# Shaping a minibinder for a Micrococcales SRPBCC protein

The target is a ligand-binding SRPBCC domain-containing protein from Micrococcales. The site of interest combines a largely nonpolar helical region, loops bearing phenylalanines, and strands that mix leucines with basic residues.

Target sequence: MTQLIVLDTVFDAPIAEVCALSLSVNLHLDSMTHHREKVIAGRTTGHFVEGDVVTWSARHFGLPLRLTIRIFDVDAPHRFADEQVRGPFAAYHHEHLFTEIDGRTHMQDRLTIAAPFGPLGRLAEKLFLRRYIQTLLEERNAALISSLRPEQR

Starting minibinder, 64 residues: LKRVLLFVALVAKILKTKDPKEKAAAPLAFMRAFFFLIIDRQRANGLLDEEEEREIERERERER

Co-folded model of the target and the binder:
Amino acid sequence: MTQLIVLDTVFDAPIAEVCALSLSVNLHLDSMTHHREKVIAGRTTGHFVEGDVVTWSARHFGLPLRLTIRIFDVDAPHRFADEQVRGPFAAYHHEHLFTEIDGRTHMQDRLTIAAPFGPLGRLAEKLFLRRYIQTLLEERNAALISSLRPEQR
Amino acid sequence: LKRVLLFVALVAKILKTKDPKEKAAAPLAFMRAFFFLIIDRQRANGLLDEEEEREIERERERER
């Protein structure tokens, strides 16, 4: 019924900086440059806070898709979550978890998704959608790594 | 609607193809068809603006 995608990423940066950047509107937009993402409604700059609702529009295979999410359960720098209020999924819930181990920040993404349209959606999940969504998340995480380079020398 | 039937027909064609080049191209065609189904649903809910509507029309013209 639902698919769980789990990614683990390690940053050579303080936990507070990793968490704050993960909540950055501009980072999200920068990570989705290939998809021409823009904010249709909600915060356009700065950082998301508890209860924020944002509507994104991004291009996938030339087609504009909208996703409205709510940010909730914010406990910076340790975690926050977002979930679909309205959008292309039958279910969408994303947890962002942060811990500090040996001076490094470990981030885990737990993304739960379900495609719409019942059996047709389950087929799409098996054939391509899970992998495609995981690729999008990997692109976002690569942008985080790039932005958090250690330049302290 | 008719787009669901077109989607089912595309899936059947993909499952029957044995040409390696067609198999390599099939994921993109399948993904685009599925995303058109999603877009029709978003349009029914009144969620798209004029720029987005023009982009959809342009993509449909490319596909015939």

All structures and binding outcomes here are computed rather than measured. Each round mutates the binder and compares the result with the running best.

## Helix 2 and the loop that follows it

Round 1. With P27L and L37A in place, the binder is predicted to outbind the starting design by a wide margin. The start has no reliably modelled binding mode, whereas binder helix 2 now rests L27 against target L127 and A37 against target F117. Removing a proline may steady the helix, but the two mutations are not tested separately. Both are carried forward.

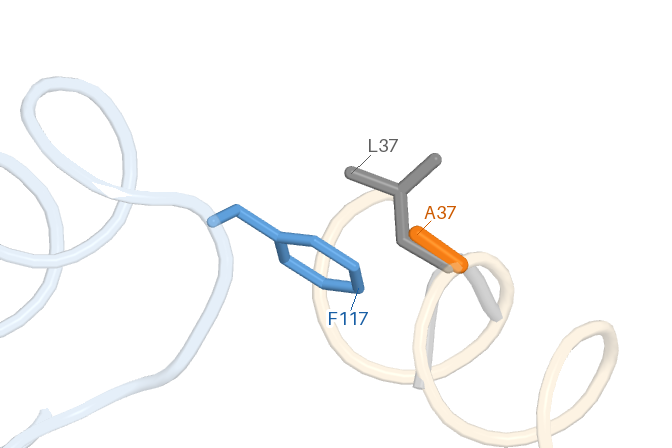
L37A beside target F117, with the old side chain in gray, the new one in orange and the target in blue. Throughout, dashed lines are the polar contacts of just the one model drawn; some don't hold up in repeat predictions, and the text doesn't count them.

Round 2. Assessed with L5A, Q42M and L47D, the binder is expected to perform like the running best. Position 5, in helix 1, makes no lasting target contact either way. M42 trades a hydrogen bond to the target's R66 backbone for packing against target L65 and R66. In the loop, D47 adds a salt bridge to target R86, while binder L48 leaves target R66. Gains and losses may cancel, and nothing is kept.

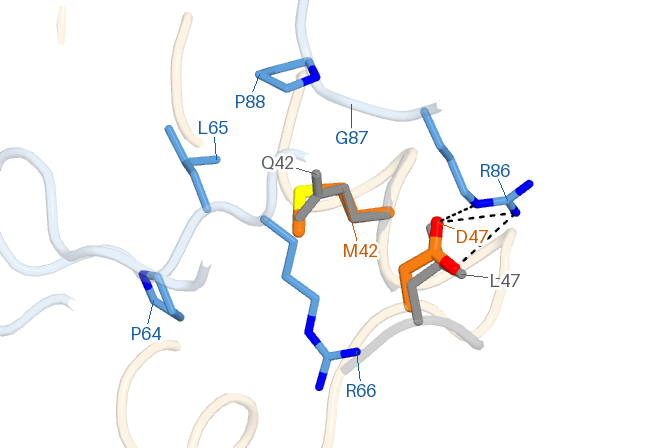
Q42M and L47D with target L65, R66 and R86.

Round 3. When it comes to L27V and L47Q, predicted binding stays about where it was. The smaller valine still reaches target L127. Glutamine, like leucine, lies against target R86 and hydrogen-bonds through its backbone to target R66. Binder F35 loses touch with target H60. The running best is unchanged.

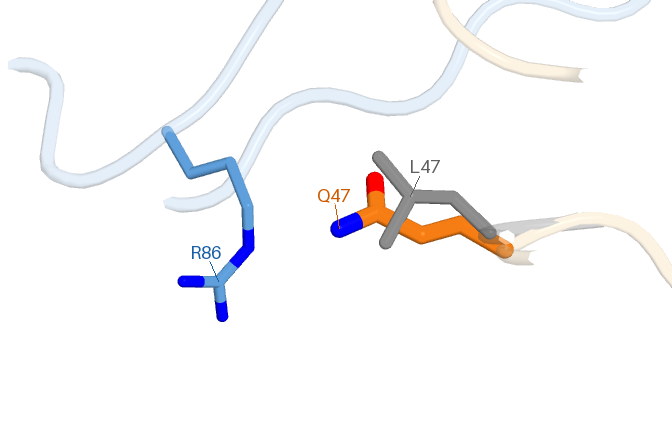
L47Q beside target R86.

Round 4. For this binder, I39A is predicted to help binding. The helix 2 isoleucine presses against target strand residues L63, P64 and L65, which alanine only grazes. Binder R41 also loses a hydrogen bond to the target's P88 backbone, and binder E51 a salt bridge to target K38. Lost contacts do not explain a gain, though a smaller side chain may let the helix settle more comfortably. I39A joins the running best.

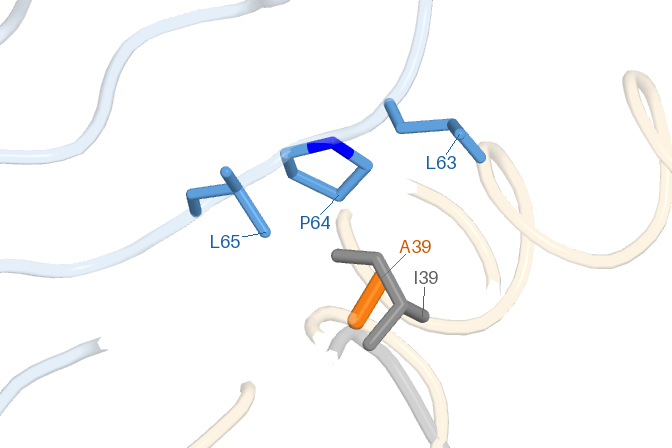
I39A with target L63, P64 and L65.

## The aromatic face of helix 2 and its surroundings

Round 5. The variant with F35W and E59D behaves in the predictions as a compromised binder. W35 keeps the phenylalanine's target partners, H60, F61, L65, F128 and Y132, and adds L63 and L129. However, binder L28 and I38 lose target F61 and L65, respectively, perhaps because the larger ring displaces its neighbors. In helix 3, the shorter D59 no longer reaches target G62. Neither mutation is kept.

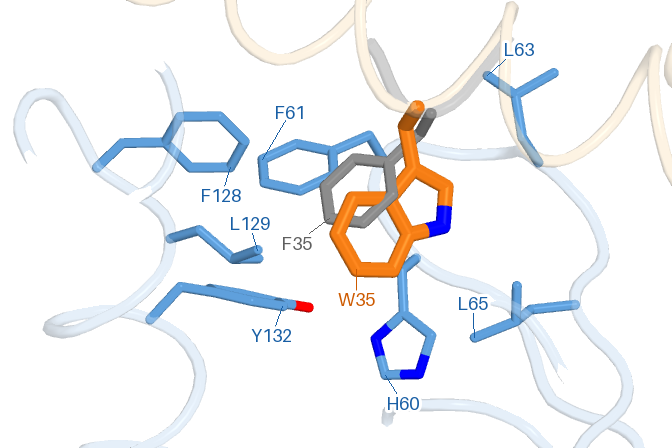
F35W among target H60, F61, L63, L65, F128, L129 and Y132.

Round 6. Under M31F, F35L and I38F, the interface is expected to become much weaker. F31 gains target Y132, L35 retains only target H60 and F61, and F38 meets the same residues as isoleucine did. Binder F30 and F34 both lose target L120, and F34 also loses target F128. Redistributing bulk along helix 2 may spoil the fit of this whole face, and the set is dropped.

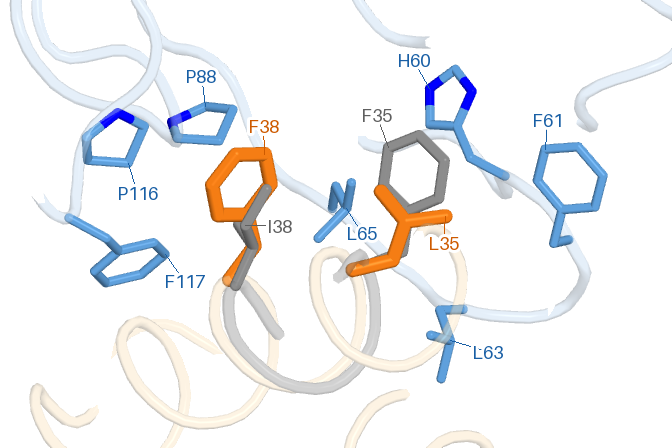
F35L and I38F with target H60, F61, L65, P88, P116 and F117.

Round 7. With M31L, F36N and I56L in place, the modelled binder falls far short of the running best. Each position keeps its target partners: F61 and F128 for 31, L63 for 36, and P64 for 56. Placing polar asparagine against a leucine may be costly, but the contacts do not explain so large a drop. All three are discarded.

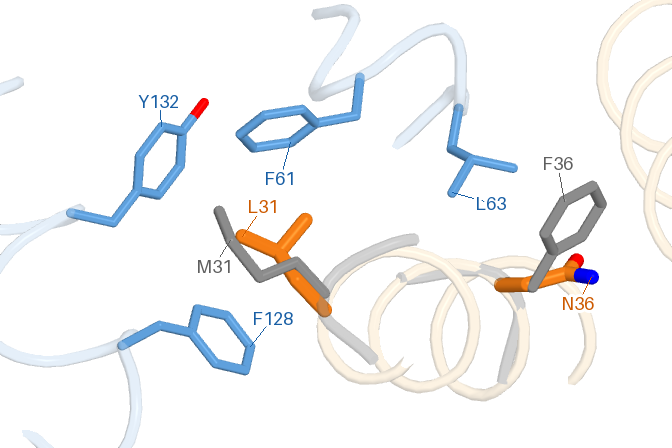
M31L and F36N with target F61, L63 and F128.

Round 8. Assessed with A37L and L47D, the binder is predicted to perform like the running best, which stays. L37 touches target F117, as alanine does, and D47 exchanges packing against target R86 for a salt bridge. Tolerance of the original leucine hints that P27L mattered more in round 1, although other positions now differ too.

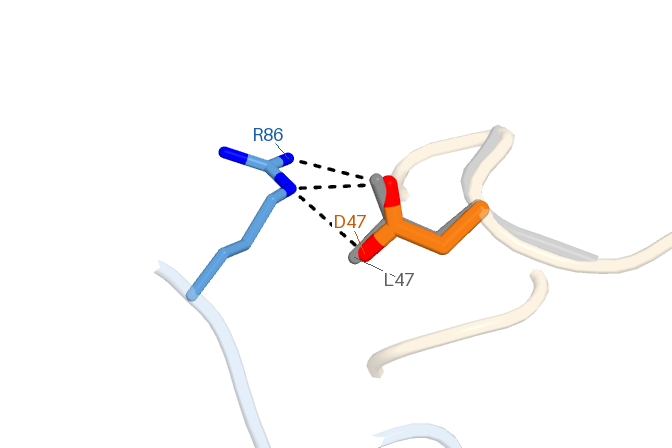
L47D beside target R86.

Round 9. When it comes to F30W, F35V and L47G, computed binding gets worse. W30 extends its reach to target L123. V35 gains target L63 but gives up the aromatic F128 and Y132. G47 preserves the backbone hydrogen bond to target R66, yet has no side chain to lay against R86 and may loosen the loop. None is carried forward.

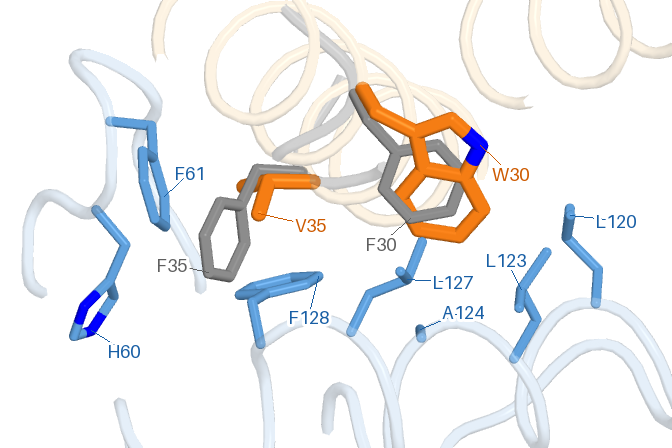
F35V and F30W with target H60, F61, L120, L123, L127 and F128.

Round 10. For this binder, F35V with E59M is predicted to be binding-neutral. V35 again lets go of target F128 and Y132, while M59 keeps target L63 but loses G62. Position 35 therefore seems not to need a ring, which points toward F30W or L47G as the problem in round 9. The running best stands.

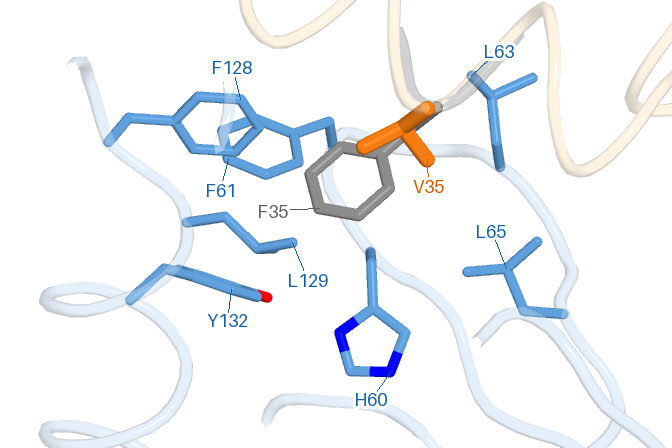
F35V among target H60, F61, L63, L65, F128 and Y132.

Round 11. The variant with F30M and E52K is modelled as a severely compromised binder. M30 loses the ring's contacts with target L120 and A124. In helix 3, E52 hydrogen-bonds to target S57, leans on P64 and forms a salt bridge with R66, and lysine sustains none of this. Both reduced nonpolar coverage and a positive charge near arginine plausibly contribute. The pair is rejected.

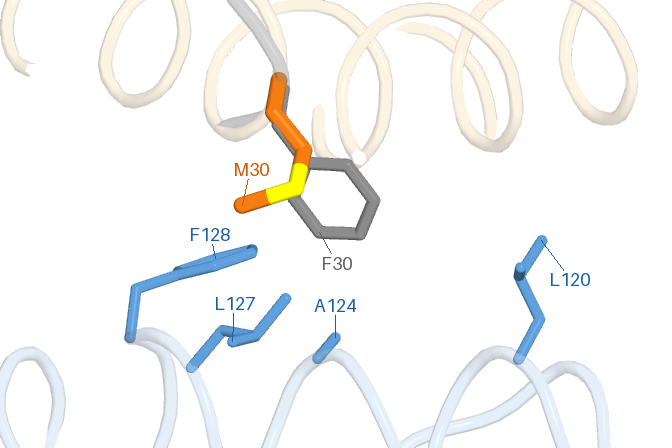
F30M with target L120, A124, L127 and F128.

Round 12. Under F34P, the predicted interface becomes far weaker. Binder F34 nestles between target loop residues A115, P116 and F117 and helix residues L120, G121 and A124, and also meets F128. Proline reaches only F117. It lacks a backbone amide hydrogen as well, so it may distort helix 2 while leaving this pocket empty. F34 stays.

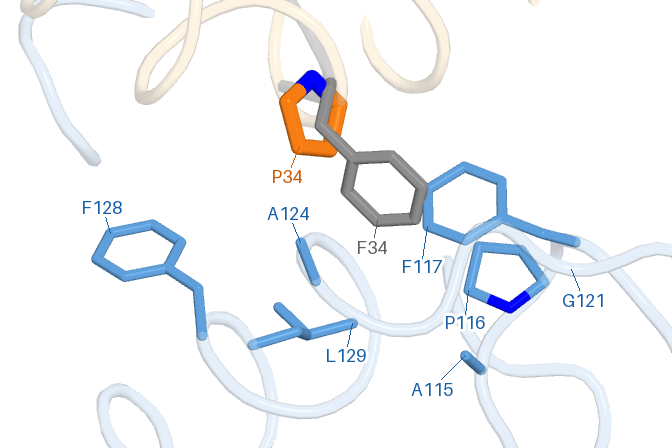
F34P among target A115, P116, F117, G121, A124 and F128.

## The flanking helices and polar contacts

Round 13. With V11I, F35M and E52L in place, the binder is expected to underperform the running best by a large margin. In helix 1, I11 still touches target L123, while M35 narrows its target contacts to F61 and F128. L52 stays against target P64 and R66 but cannot form glutamate's hydrogen bond or salt bridge. Another large loss involving E52 suggests that its polar contacts matter, though no variant isolates it. Nothing is kept.

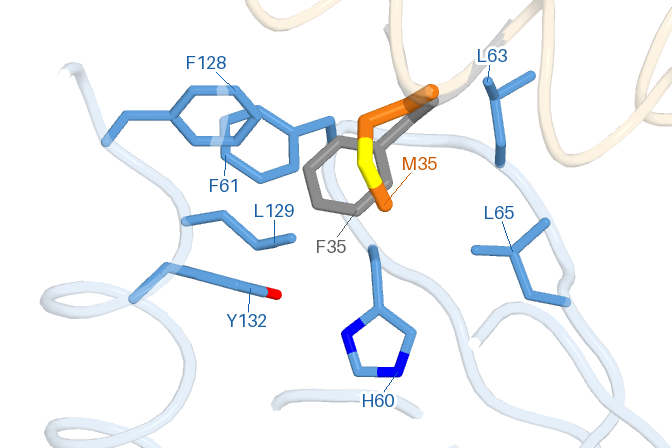
F35M with target H60, F61, L65, F128 and Y132.

Round 14. Assessed with L27I, Q42K and E59D, the binder is predicted to fall far below the running best. No dependable binding mode emerges, so the new contacts are unknown. Lysine replaces a glutamine that lies against target R66 and might be repelled there, while beta-branched isoleucine and aspartate suit helices less well than the residues they replace. The variant is dropped.

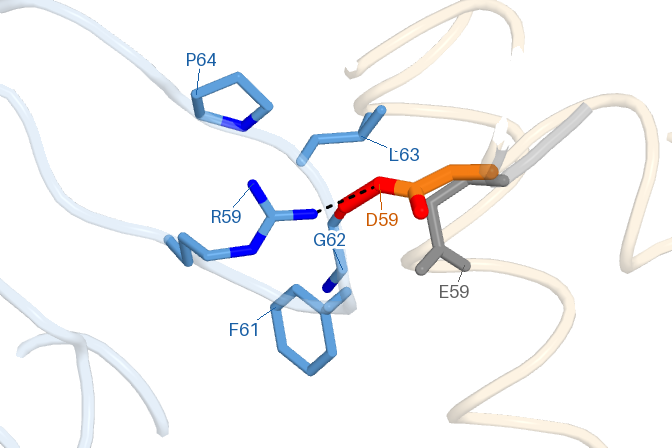
E59D near target G62, L63 and P64.

Round 15. When it comes to R41N, predicted binding stays about level. Binder R41, in helix 2, rests on target F117, which asparagine only brushes. That contact appears to contribute little, and the running best is unchanged.

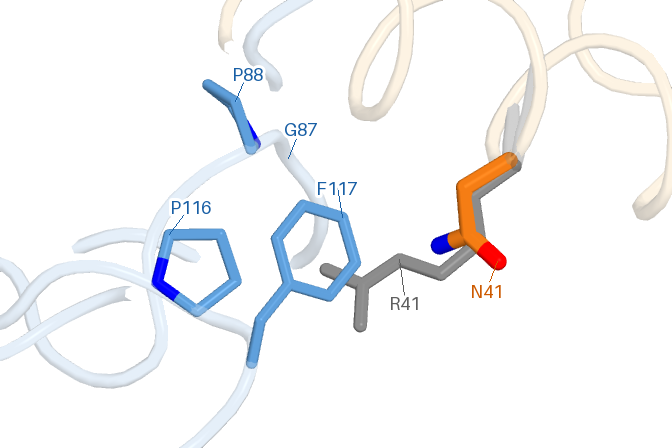
R41N near target P88, P116 and F117.

Round 16. For this binder, V11M with Q42S is expected to hinder binding. M11 adds target L127 to its contact with L123. Serine seems too short to replace Q42, losing both the packing against target R66 and the hydrogen bond to its backbone. Methionine in round 2 at least offered packing, so reach may matter here. Neither mutation is retained.

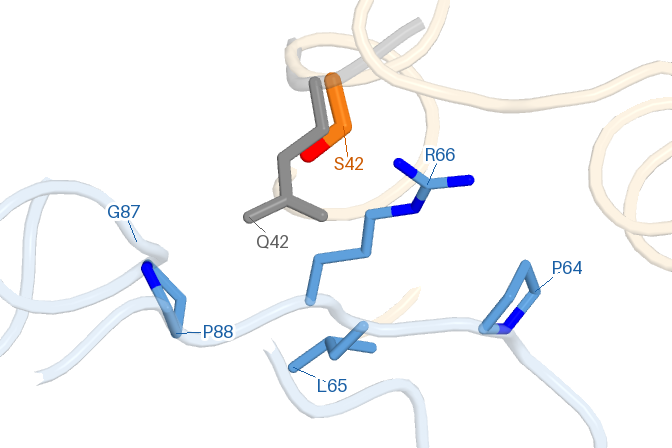
Q42S near target P64, L65 and R66.

## Around the target's F61 and F128

Round 17. The variant with M31Q, F35M and L47E behaves in the predictions as an improved binder. Q31 keeps target F61 and F128, and M35 lies against both as well as L63. E47 retains the backbone hydrogen bond to target R66 and the packing against R86, and adds a salt bridge to R86. Glutamate's length and charge plausibly suit that arginine, but the gain belongs to the set. All three enter the running best.

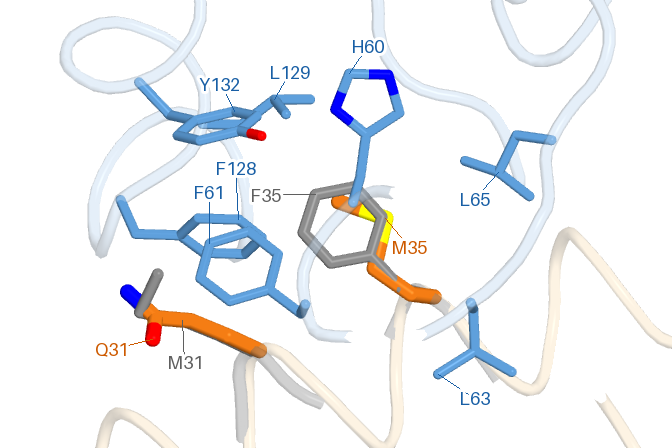
F35M and M31Q with target F61, L63 and F128.

Round 18. Under L1D, R32K and F34Y, the interface is expected to become neither stronger nor weaker. Position 1 has no persistent target partner. K32 preserves arginine's hydrogen bond to the target's F61 backbone and also leans on that residue. Y34 keeps most of the phenylalanine's contacts, losing target A115 but hydrogen-bonding to the P116 backbone. These mutations are not adopted.

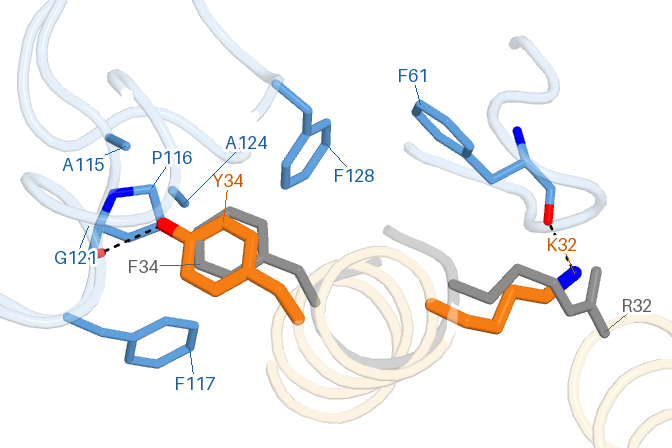
F34Y and R32K with target F61, A115, P116, F117 and F128.

## The interface as a whole

The best design overall comes from round 17. It carries P27L, M31Q, F35M, L37A, I39A and L47E, and is predicted to bind far better than the start, with a confidently modelled interface.

Final sequence: LKRVLLFVALVAKILKTKDPKEKAAALLAFQRAFMFAIADRQRANGELDEEEEREIERERERER

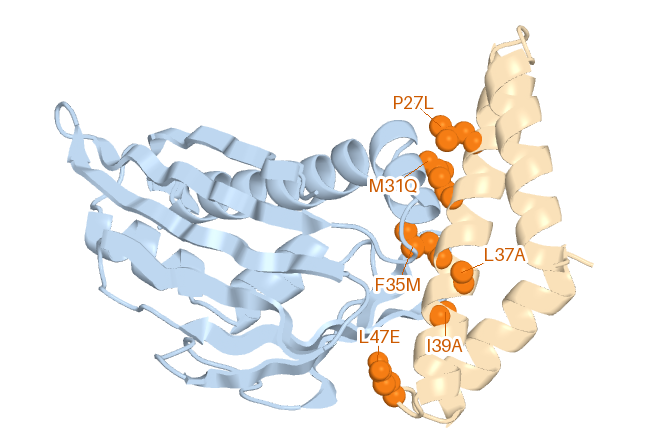
The final complex, with the target in pale blue, the binder in pale orange and side chains that differ from the start as orange spheres.

The predictions favor a proline-free helix 2 that presents a nonpolar face to the target's helix and loops. The clearest anchor is an aromatic ring at binder position 34. F30, F36 and I38 also look worth preserving, although each is changed only alongside other mutations. Position 39 prefers alanine to isoleucine. Position 35 can accommodate methionine or valine in suitable company, and position 41 tolerates a shorter polar residue.

Along the target's basic strands, the predictions favor polar and acidic binder residues: Q42 reaching the target's R66 backbone, E47 pairing with target R86, and E52 engaging target S57 and R66. Binder D49 and E55, never varied, add salt bridges to the target's arginines. The changes to avoid are proline at 34 and, less certainly, removing the acid at 52, placing a short or positive side chain at 42, and crowding helix 2 with larger rings.